Interviewer: The target is a UVR domain-containing protein from Sphingobacteriaceae, possibly a single domain of it: MNKKRNKQTLGLISRDGFFQPVSTLSVAGLEYASKSKAELREILEEKVKNEQYEDCALIRDELIKRS

The starting binder is a nanobody: QVQLVESGGGVVQPGRSLRLSCAASGFDINLYLMGWYRQAPGKQRELVARILPLNGSTNYADSVKGRFTISRDNSKNTMYLQMNSLKPEDTAVYYCAARSFSPTGNSKTYWGQGTQVTVSS

Co-folded model of the target and the binder:
């Protein structure tokens, strides 16, 4: 995919192929950075149901990165 | 500044329909947990329906499932509640709510002023 154009930067690739450099990663968000969009959407629904809103913020921010 | 303005309430006969609107300003409703709550006289405010940010998954109170539909139009920054097959038990003040998410602290909930729905013969 042409979306990985940052050839000089270490980073992570999500399960569905989204690359992000370490400069956009946070410790709090690392769990979500590896997940696919589909997984993130499912987890968001679960976290809302369980009222885990701090995680909802992290998942929302990850999904925004990929839009 | 965050603003939520409800409209569409009124007095209707049982079995009829109403559509509530919630016009939002100051934020993008696609990024917030949006919902409708209601409060009948002498009762606590209860969740009626909510719609998740981004993917738009919805949840409903058991008492309204199959009769009410929450939706949103992101281009108009407006949320809706279609209320079909209204019953006297649905009589309440209906409130629009928006919940922000914060990774480091308490999220904040914003409320509209409410719109009265009365279902009576």
């Amino acid at each position: 995919m042409n979306k990985k154009r940052n050839k000089q930067t270490l980073g992570l690739i999500s399960r569905d192929g989204f690359f992000q450099p370490v400069s956009t990663l946070s410790v709090a968000g690392l769990e979500y950075a590896s997940k696919s969009k589909a997984e993130l959407r499912e987890i968001l629904e679960e976290k809302v149901k369980n009222e885990q809103y701090e995680d909802c913020a992290l998942i929302r921010d990850e999904l925004i990165k990929r839009s | 500044q965050v603003q939520l303005v409800e409209s569409g309430g009124g007095v209707v006969q049982p079995g009829r329909s109403l559509r509530l609107s919630c016009a939002a300003s100051g934020f993008d409703i696609n990024l917030y947990l949006m919902g409708w709550y209601r409060q009948a006289p002498g009762k606590q405010r209860e969740l009626v329906a909510r719609i998740l940010p981004l993917n738009g998954s919805t949840n409903y109170a058991d008492s309204v499932k199959g009769r009410f539909t929450i939706s949103r139009d992101n281009s108009k920054n407006t949320m809706y509640l279609q209320m079909n097959s209204l019953k006297p038990e649905d009589t309440a003040v209906y409130y629009c709510a928006a919940r922000s998410f914060s990774p480091t602290g308490n999220s904040k909930t914003y409320w509209g002023q409410g719109t009265q729905v009365t279902v009576s013969s």

Both are numbered sequentially, with no antibody scheme. Where do they meet?

Designer: On a helical stretch of the target, where Leu44, Val48, Tyr53 and Ala57 lie among charged residues such as Arg41, Glu45, Arg60 and Asp61. All three binding loops take part: CDR1 reaches target Val48 and Ile64, CDR2 spans from Arg41 to Leu63, and CDR3 covers Tyr53, Cys56 and Ala57. None of these binders has been made or tested; every structure and binding effect is predicted.

Interviewer: Take R99L+P103K, in CDR3. Binder Arg99 rests against target Tyr53, and binder Pro103 against target Ala57. Does this mutant hold on as well as the start?

Designer: Yes, and it is predicted to hold better, so it becomes the working design. Leu99 still meets target Tyr53, while Lys103 reaches target Leu58 and forms a salt bridge with Asp61. Binder Asn59 gains a hydrogen bond to target Glu45, and binder Phe101 and Ser107 pick up target Val48 and Tyr53, respectively. Leucine beside an aromatic ring and lysine beside an acid both make chemical sense, but neither can take the credit alone.

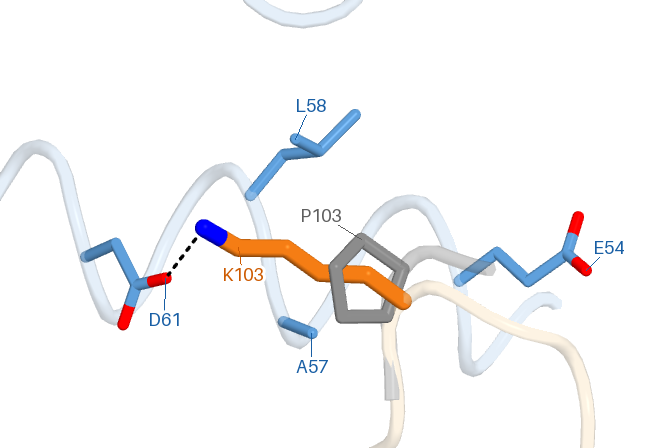
P103K, with the old side chain in gray, the new in orange, and target Glu54, Ala57, Leu58 and Asp61 in blue. These views use one predicted model apiece and draw its polar contacts as dashes; the text counts only contacts that most of the models share.

Interviewer: Binder Arg50, in CDR2, lies against target Val48. Give me a call on R50Y: keep, cut, or indifferent?

Designer: Cut; predicted binding worsens sharply. No reliable bound arrangement emerges, so there are no new contacts to read. Arginine's flexible stem may cover the valine while its charged tip stays exposed, which a rigid ring would struggle to imitate.

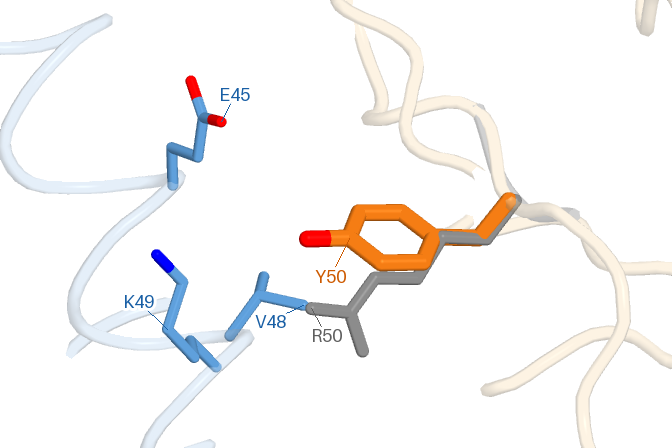
R50Y, with target Glu45, Val48 and Lys49.

Interviewer: In CDR1, Leu31 only grazes target Arg60 and Ile64. Claim: L31Y binds better than the working design. Agree or disagree?

Designer: Disagree; it is modelled as about equal, and Leu31 stays. The tyrosine settles against target Ile64. The hydrogen bond to target Glu45 passes from binder Asn59 to Ser57, and binder Phe101 loses target Val48. The gains and losses may simply cancel.

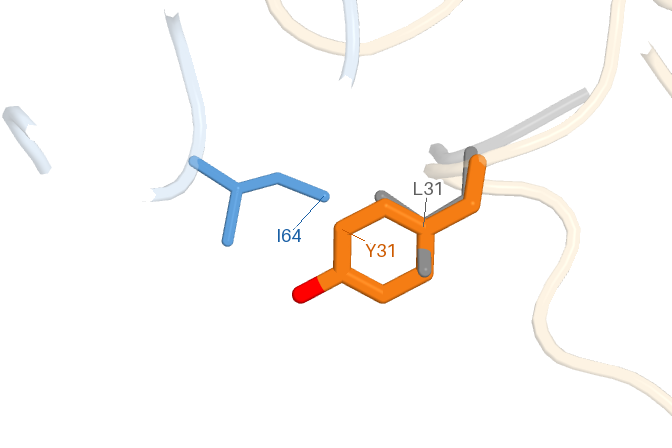
L31Y, with target Ile64.

Interviewer: K103N+S107V alters CDR3, where Lys103 touches target Leu58 and pairs with Asp61, and Ser107 touches target Tyr53. Does the mutant hold on as well?

Designer: No, its predicted hold is far weaker. Asn103 only brushes target Glu54 and Ala57, while Val107 keeps the contact with target Tyr53. The salt bridge goes, as do binder Asn59's bond to target Glu45 and binder Phe101's packing against target Arg60. Either new residue might unsettle the loop; the pair doesn't reveal which.

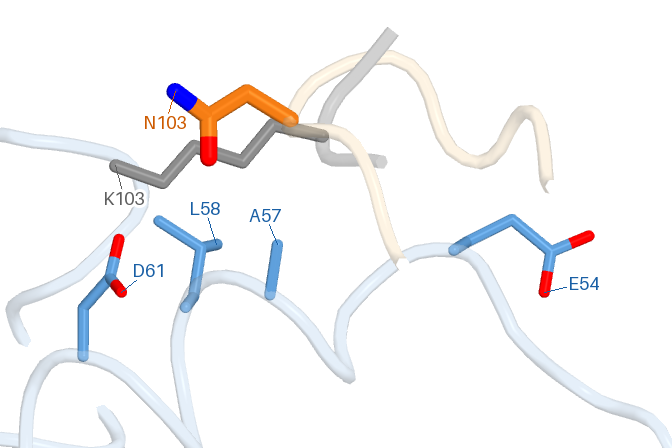
K103N, with target Glu54, Ala57, Leu58 and Asp61.

Interviewer: Binder Arg50 covers target Val48. Binder Phe101 touches target Val48, Tyr53, Cys56, Ala57 and Arg60, with a backbone hydrogen bond to that arginine. Your call on R50E+F101M?

Designer: Cut; computed binding is much worse, and the complex is uncertain. One change reverses a charge near target Glu45, and the other swaps a ring for a flexible chain. Either or both could be responsible.

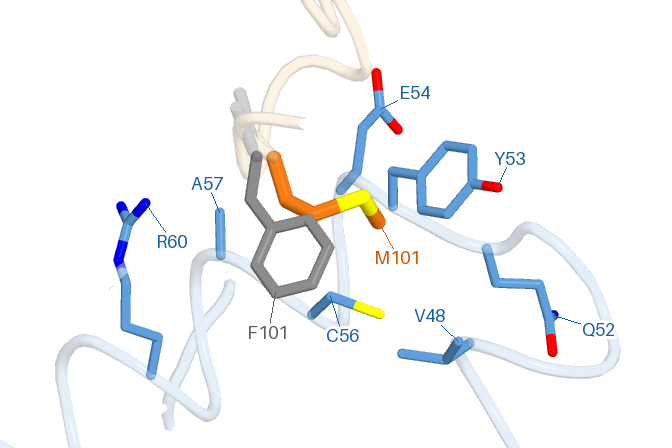
F101M, with target residues including Val48, Tyr53, Cys56, Ala57 and Arg60.

Interviewer: N30D+K103P changes CDR1's Asn30, which has no stable target contact, and removes the lysine that meets target Leu58 and Asp61. Suppose I claim it binds better.

Designer: I disagree; the prediction is about level, so the working design stands. Pro103 returns to target Ala57, and binder Phe101 loses its packing against target Val48 and Arg60. The salt bridge therefore looks dispensable, unless Asp30 somehow compensates. That hints that Leu99 matters in the earlier gain, without isolating it.

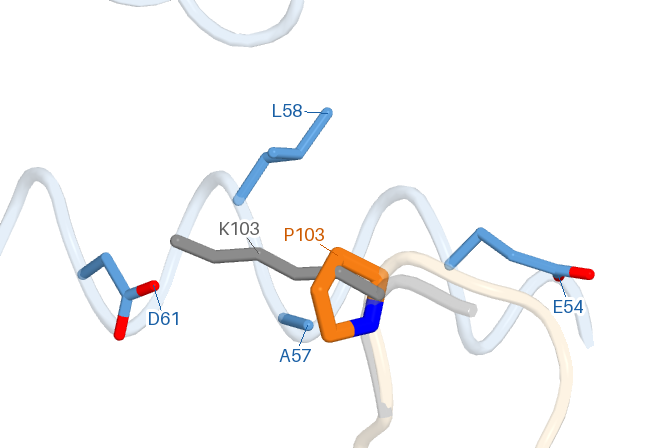
K103P, with target Glu54, Ala57, Leu58 and Asp61.

Interviewer: R50I puts isoleucine where the binder's arginine meets target Val48. Is the hold as good as before?

Designer: No, it is expected to be far poorer, with no dependable placement on the target. Isoleucine is ordinarily a good neighbor for valine, so hydrophobicity alone seems insufficient. Arginine's reach or charge probably matters, though its contact with the valine doesn't explain how.

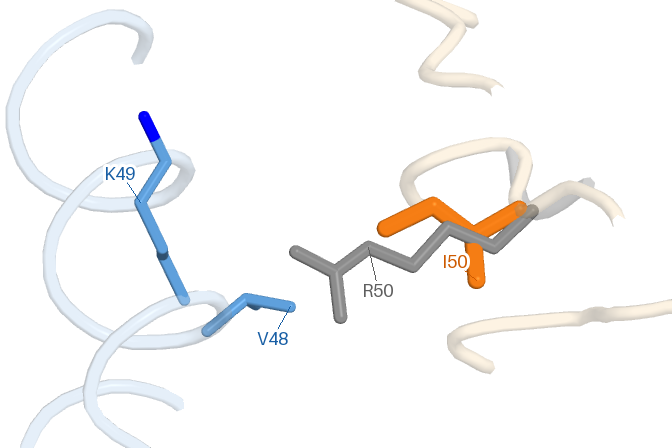
R50I, with target Val48 and Lys49.

Interviewer: F101L replaces the CDR3 ring that touches target Val48, Tyr53, Cys56, Ala57 and Arg60. Keep, cut, or indifferent?

Designer: Keep; predicted binding improves, and Leu101 joins the working design. It retains target Tyr53, Cys56 and Ala57 and the backbone hydrogen bond to Arg60. Binder Leu31 now lies against target Arg60 and gains a backbone hydrogen bond to it. Binder Ser57 replaces Asn59 in bonding to target Glu45, and binder Ser107 leaves target Tyr53. A smaller hydrophobic side chain may let the neighboring loops seat better.

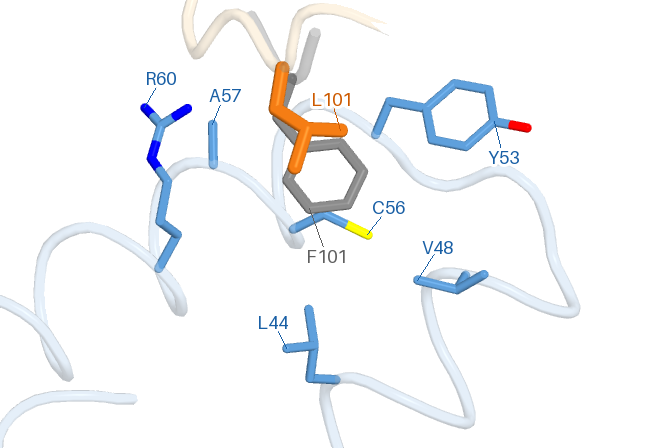
F101L, with target Leu44, Val48, Tyr53, Cys56, Ala57 and Arg60.

Interviewer: Gly105, in CDR3, makes a backbone hydrogen bond to target Glu54. Claim: G105L is the better binder. Agree?

Designer: Disagree; it is predicted to bind far worse, and no convincing complex forms. Glycine allows close approaches and backbone angles that other residues resist. A leucine may crowd this spot or distort the loop that presents the bond.

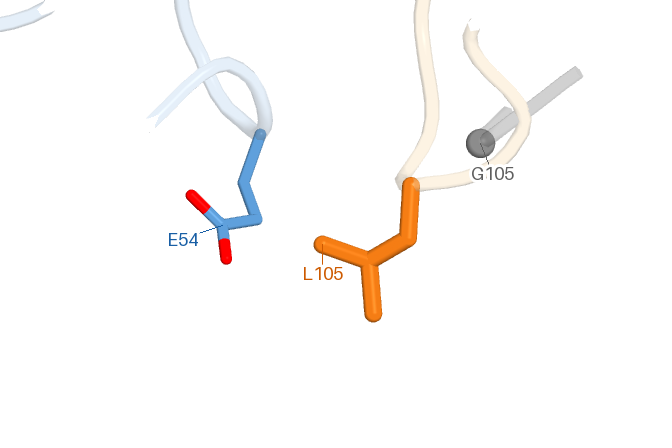
G105L, with target Glu54.

Interviewer: R50I+S102N changes the arginine on target Val48 along with CDR3's Ser102, which skims target Tyr53, Glu54 and Ala57. Does this one hold on as well?

Designer: No, the modelled hold is much weaker and the binder's position is unresolved. R50I is already damaging alone, so this says little about Asn102 except that it provides no rescue.

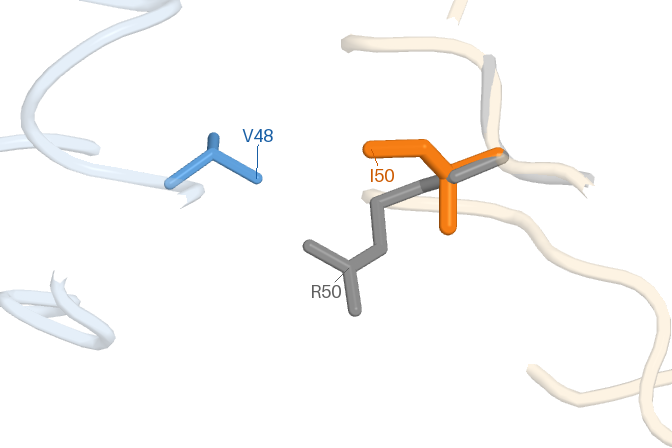
R50I, with target Val48.

Interviewer: What is your call on S102R by itself, replacing that light contact with target Tyr53, Glu54 and Ala57?

Designer: Cut; predicted binding falls steeply, leaving no trustworthy contacts. Serine may fit because it is small, or may help shape CDR3. A residue that makes little contact does not necessarily have room to grow.

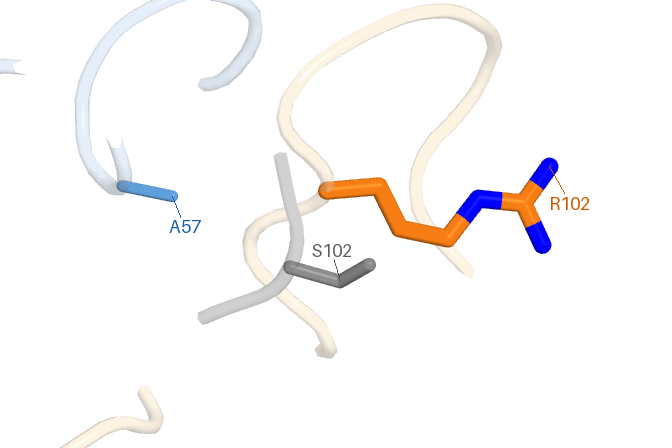
S102R, with target Ala57.

Interviewer: In R50F+L101D, the old arginine meets target Val48, and the old leucine meets target Tyr53, Cys56 and Ala57, with a backbone bond to Arg60. Claim: this mutant beats the working design.

Designer: Disagree; computed binding is far worse, with no settled bound structure. Phe50 resembles the unfavorable tyrosine, and Asp101 brings charge to a largely nonpolar patch. Both are plausible causes, and they can't be separated here.

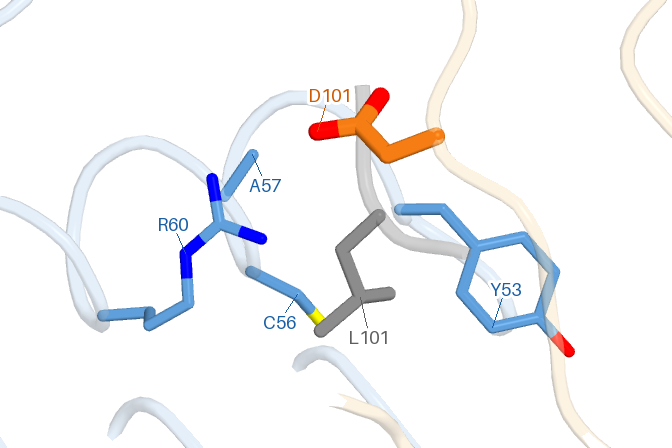
L101D, with target Tyr53, Cys56, Ala57 and Arg60.

Interviewer: CDR2's Leu52 sits against target Leu44, Glu45 and Val48. L52N+L101E replaces both it and the leucine on target Tyr53, Cys56 and Ala57. Does the hold survive?

Designer: No, it is predicted to weaken greatly, and the docking is unclear. Both changes put polar groups where leucines cover nonpolar surface. The cost of stripping water from those groups may be the trouble, at either position or both.

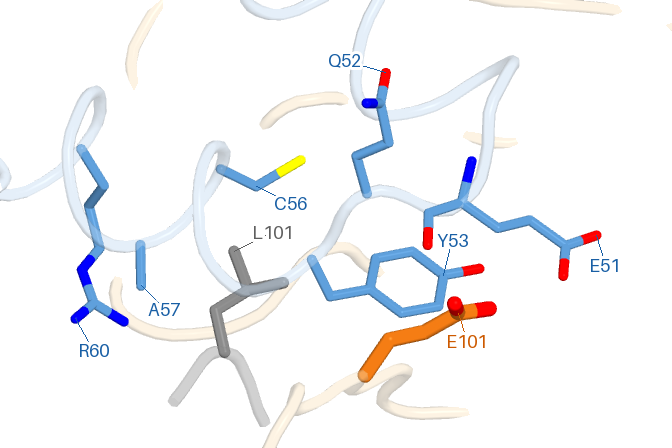
L101E, with target residues including Tyr53, Cys56, Ala57 and Arg60.

Interviewer: L52Y offers target Leu44, Glu45 and Val48 an aromatic ring in place of leucine. Keep, cut, or indifferent?

Designer: Cut; expected binding is much poorer, and the binder has no reliable seat. Tyrosine has plenty of nonpolar surface, but it is longer, flatter and tipped with a hydroxyl. It probably doesn't fit the space against this helix.

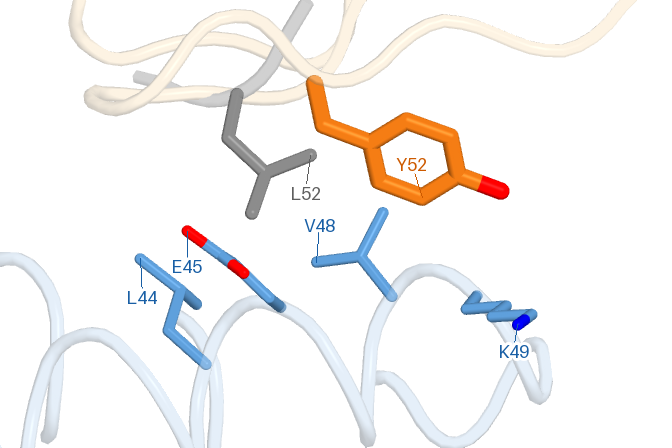
L52Y, with target Leu44, Glu45, Val48 and Lys49.

Interviewer: L101I swaps the leucine on target Tyr53, Cys56 and Ala57 for its isomer. I claim it binds better. Agree or disagree?

Designer: Disagree; it is predicted to bind far worse, without a credible interface to inspect. The size is unchanged, so shape is the likely issue. Isoleucine branches right beside the backbone, unlike leucine or phenylalanine, and could disturb the packing or the backbone bond to target Arg60.

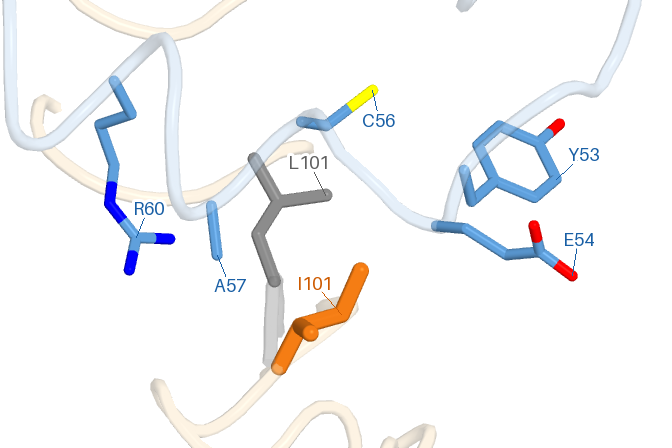
L101I, with target Tyr53, Glu54, Cys56, Ala57 and Arg60.

Interviewer: L52I makes the same swap at the leucine facing target Leu44, Glu45 and Val48. Does it hold on as well as before?

Designer: Yes, about as well in the prediction, though the working design keeps Leu52. Ile52 touches the same target residues, while binder Leu31 loses its backbone bond to target Arg60. Binder position 52 apparently accepts a change in branching that position 101 does not.

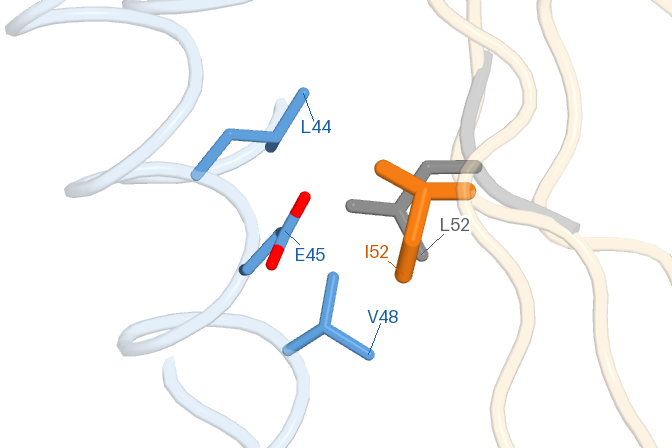
L52I, with target Leu44, Glu45 and Val48.

Interviewer: And your call on L52D, at that same contact with target Leu44, Glu45 and Val48?

Designer: Cut; modelled binding drops heavily, and no clear complex emerges. Aspartate would cover the target's leucine and valine poorly, and its charge may repel target Glu45. The changes at this position together point to a compact hydrophobic side chain.

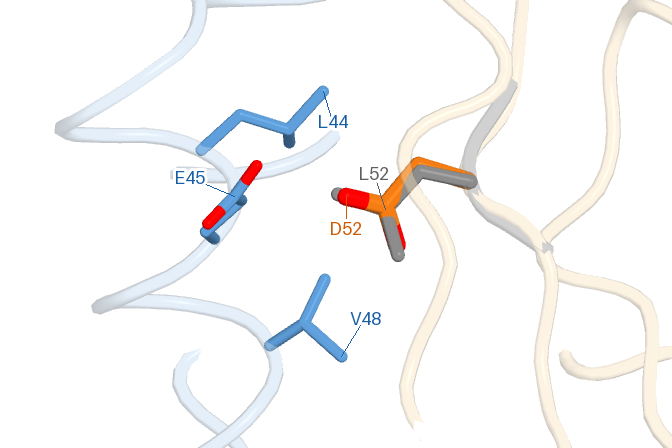
L52D, with target Leu44, Glu45 and Val48.

Interviewer: Gly56, in CDR2, makes no lasting contact with the target. Claim: G56V binds better than the working design. Agree or disagree?

Designer: Agree, it is predicted to bind better, and Val56 is carried forward. It nestles against target Arg41 and Leu44 and makes a backbone hydrogen bond to that arginine. Binder Asn55 gives up its contact with target Arg41, while binder Pro53 gains one with target Arg60. The valine probably covers nonpolar surface that glycine leaves unused.

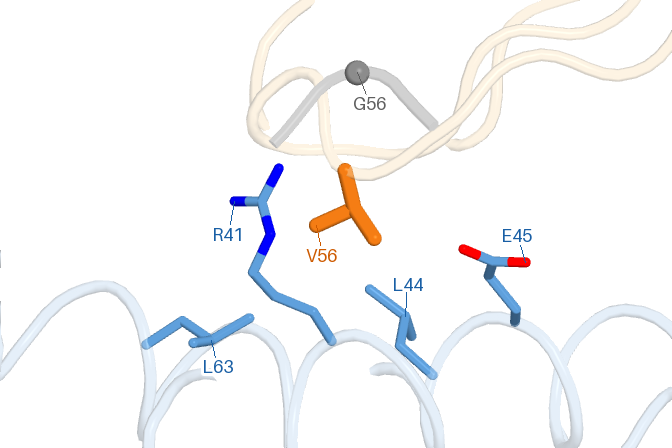
G56V, with target Arg41, Leu44, Glu45 and Leu63.

Interviewer: L101D, alone this time, replaces the leucine on target Tyr53, Cys56 and Ala57, with its backbone bond to Arg60. Does the mutant hold on as well?

Designer: No, its computed hold is far weaker, and its placement is uncertain. Aspartate here is enough to do the damage with binder Arg50 intact, probably because it trades hydrophobic packing for a poorly accommodated charge. Leu101 stays.

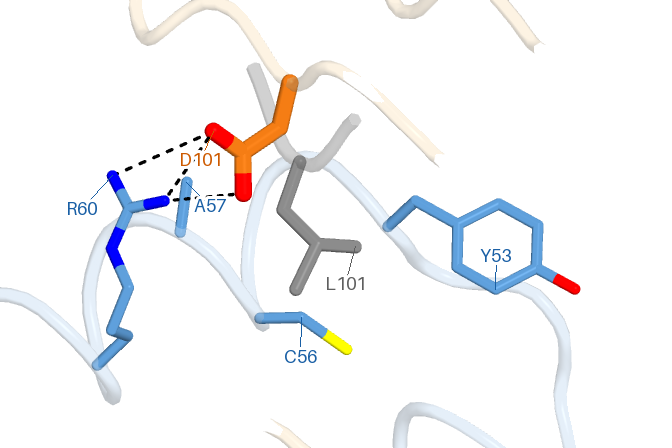
L101D, with target Tyr53, Cys56, Ala57 and Arg60.

Interviewer: Which design comes out best overall?

Designer: The one carrying G56V+R99L+F101L+P103K. It is predicted to bind far better than the start, and its interface is modelled with confidence. Its sequence is: QVQLVESGGGVVQPGRSLRLSCAASGFDINLYLMGWYRQAPGKQRELVARILPLNVSTNYADSVKGRFTISRDNSKNTMYLQMNSLKPEDTAVYYCAALSLSKTGNSKTYWGQGTQVTVSS

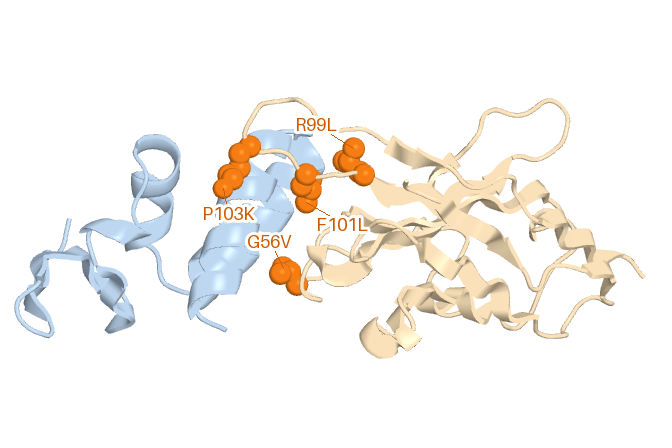
The whole final complex, with the target in pale blue, the binder in pale orange, and side chains that differ from the start as orange spheres.

Interviewer: So what does this target want from a binder?

Designer: The predictions favor closely fitting hydrophobic side chains along its helices, supported by hydrogen bonds. In CDR2, that means leucine or isoleucine at 52 over target Leu44 and Val48, and valine at 56 against target Arg41 and Leu44. Binder Arg50 is best left on target Val48, since every mutant that replaces it fares far worse.

In CDR3, they favor leucine at 101 against target Tyr53, Cys56 and Ala57, with phenylalanine the runner-up. Binder Leu99 and Lys103 help when introduced together, although the salt bridge to target Asp61 appears optional. Around this core, binder Leu31 and Leu101 make backbone hydrogen bonds to target Arg60, binder Ser57 bonds to target Glu45, and binder Leu54 covers target Arg60, Leu63 and Ile64.

On the binder, the predictions argue against acidic side chains at 52 or 101, tyrosine at 52, and isoleucine at 101. They also favor keeping Ser102 and Gly105 small, as the bulky replacement at each carries a large predicted cost.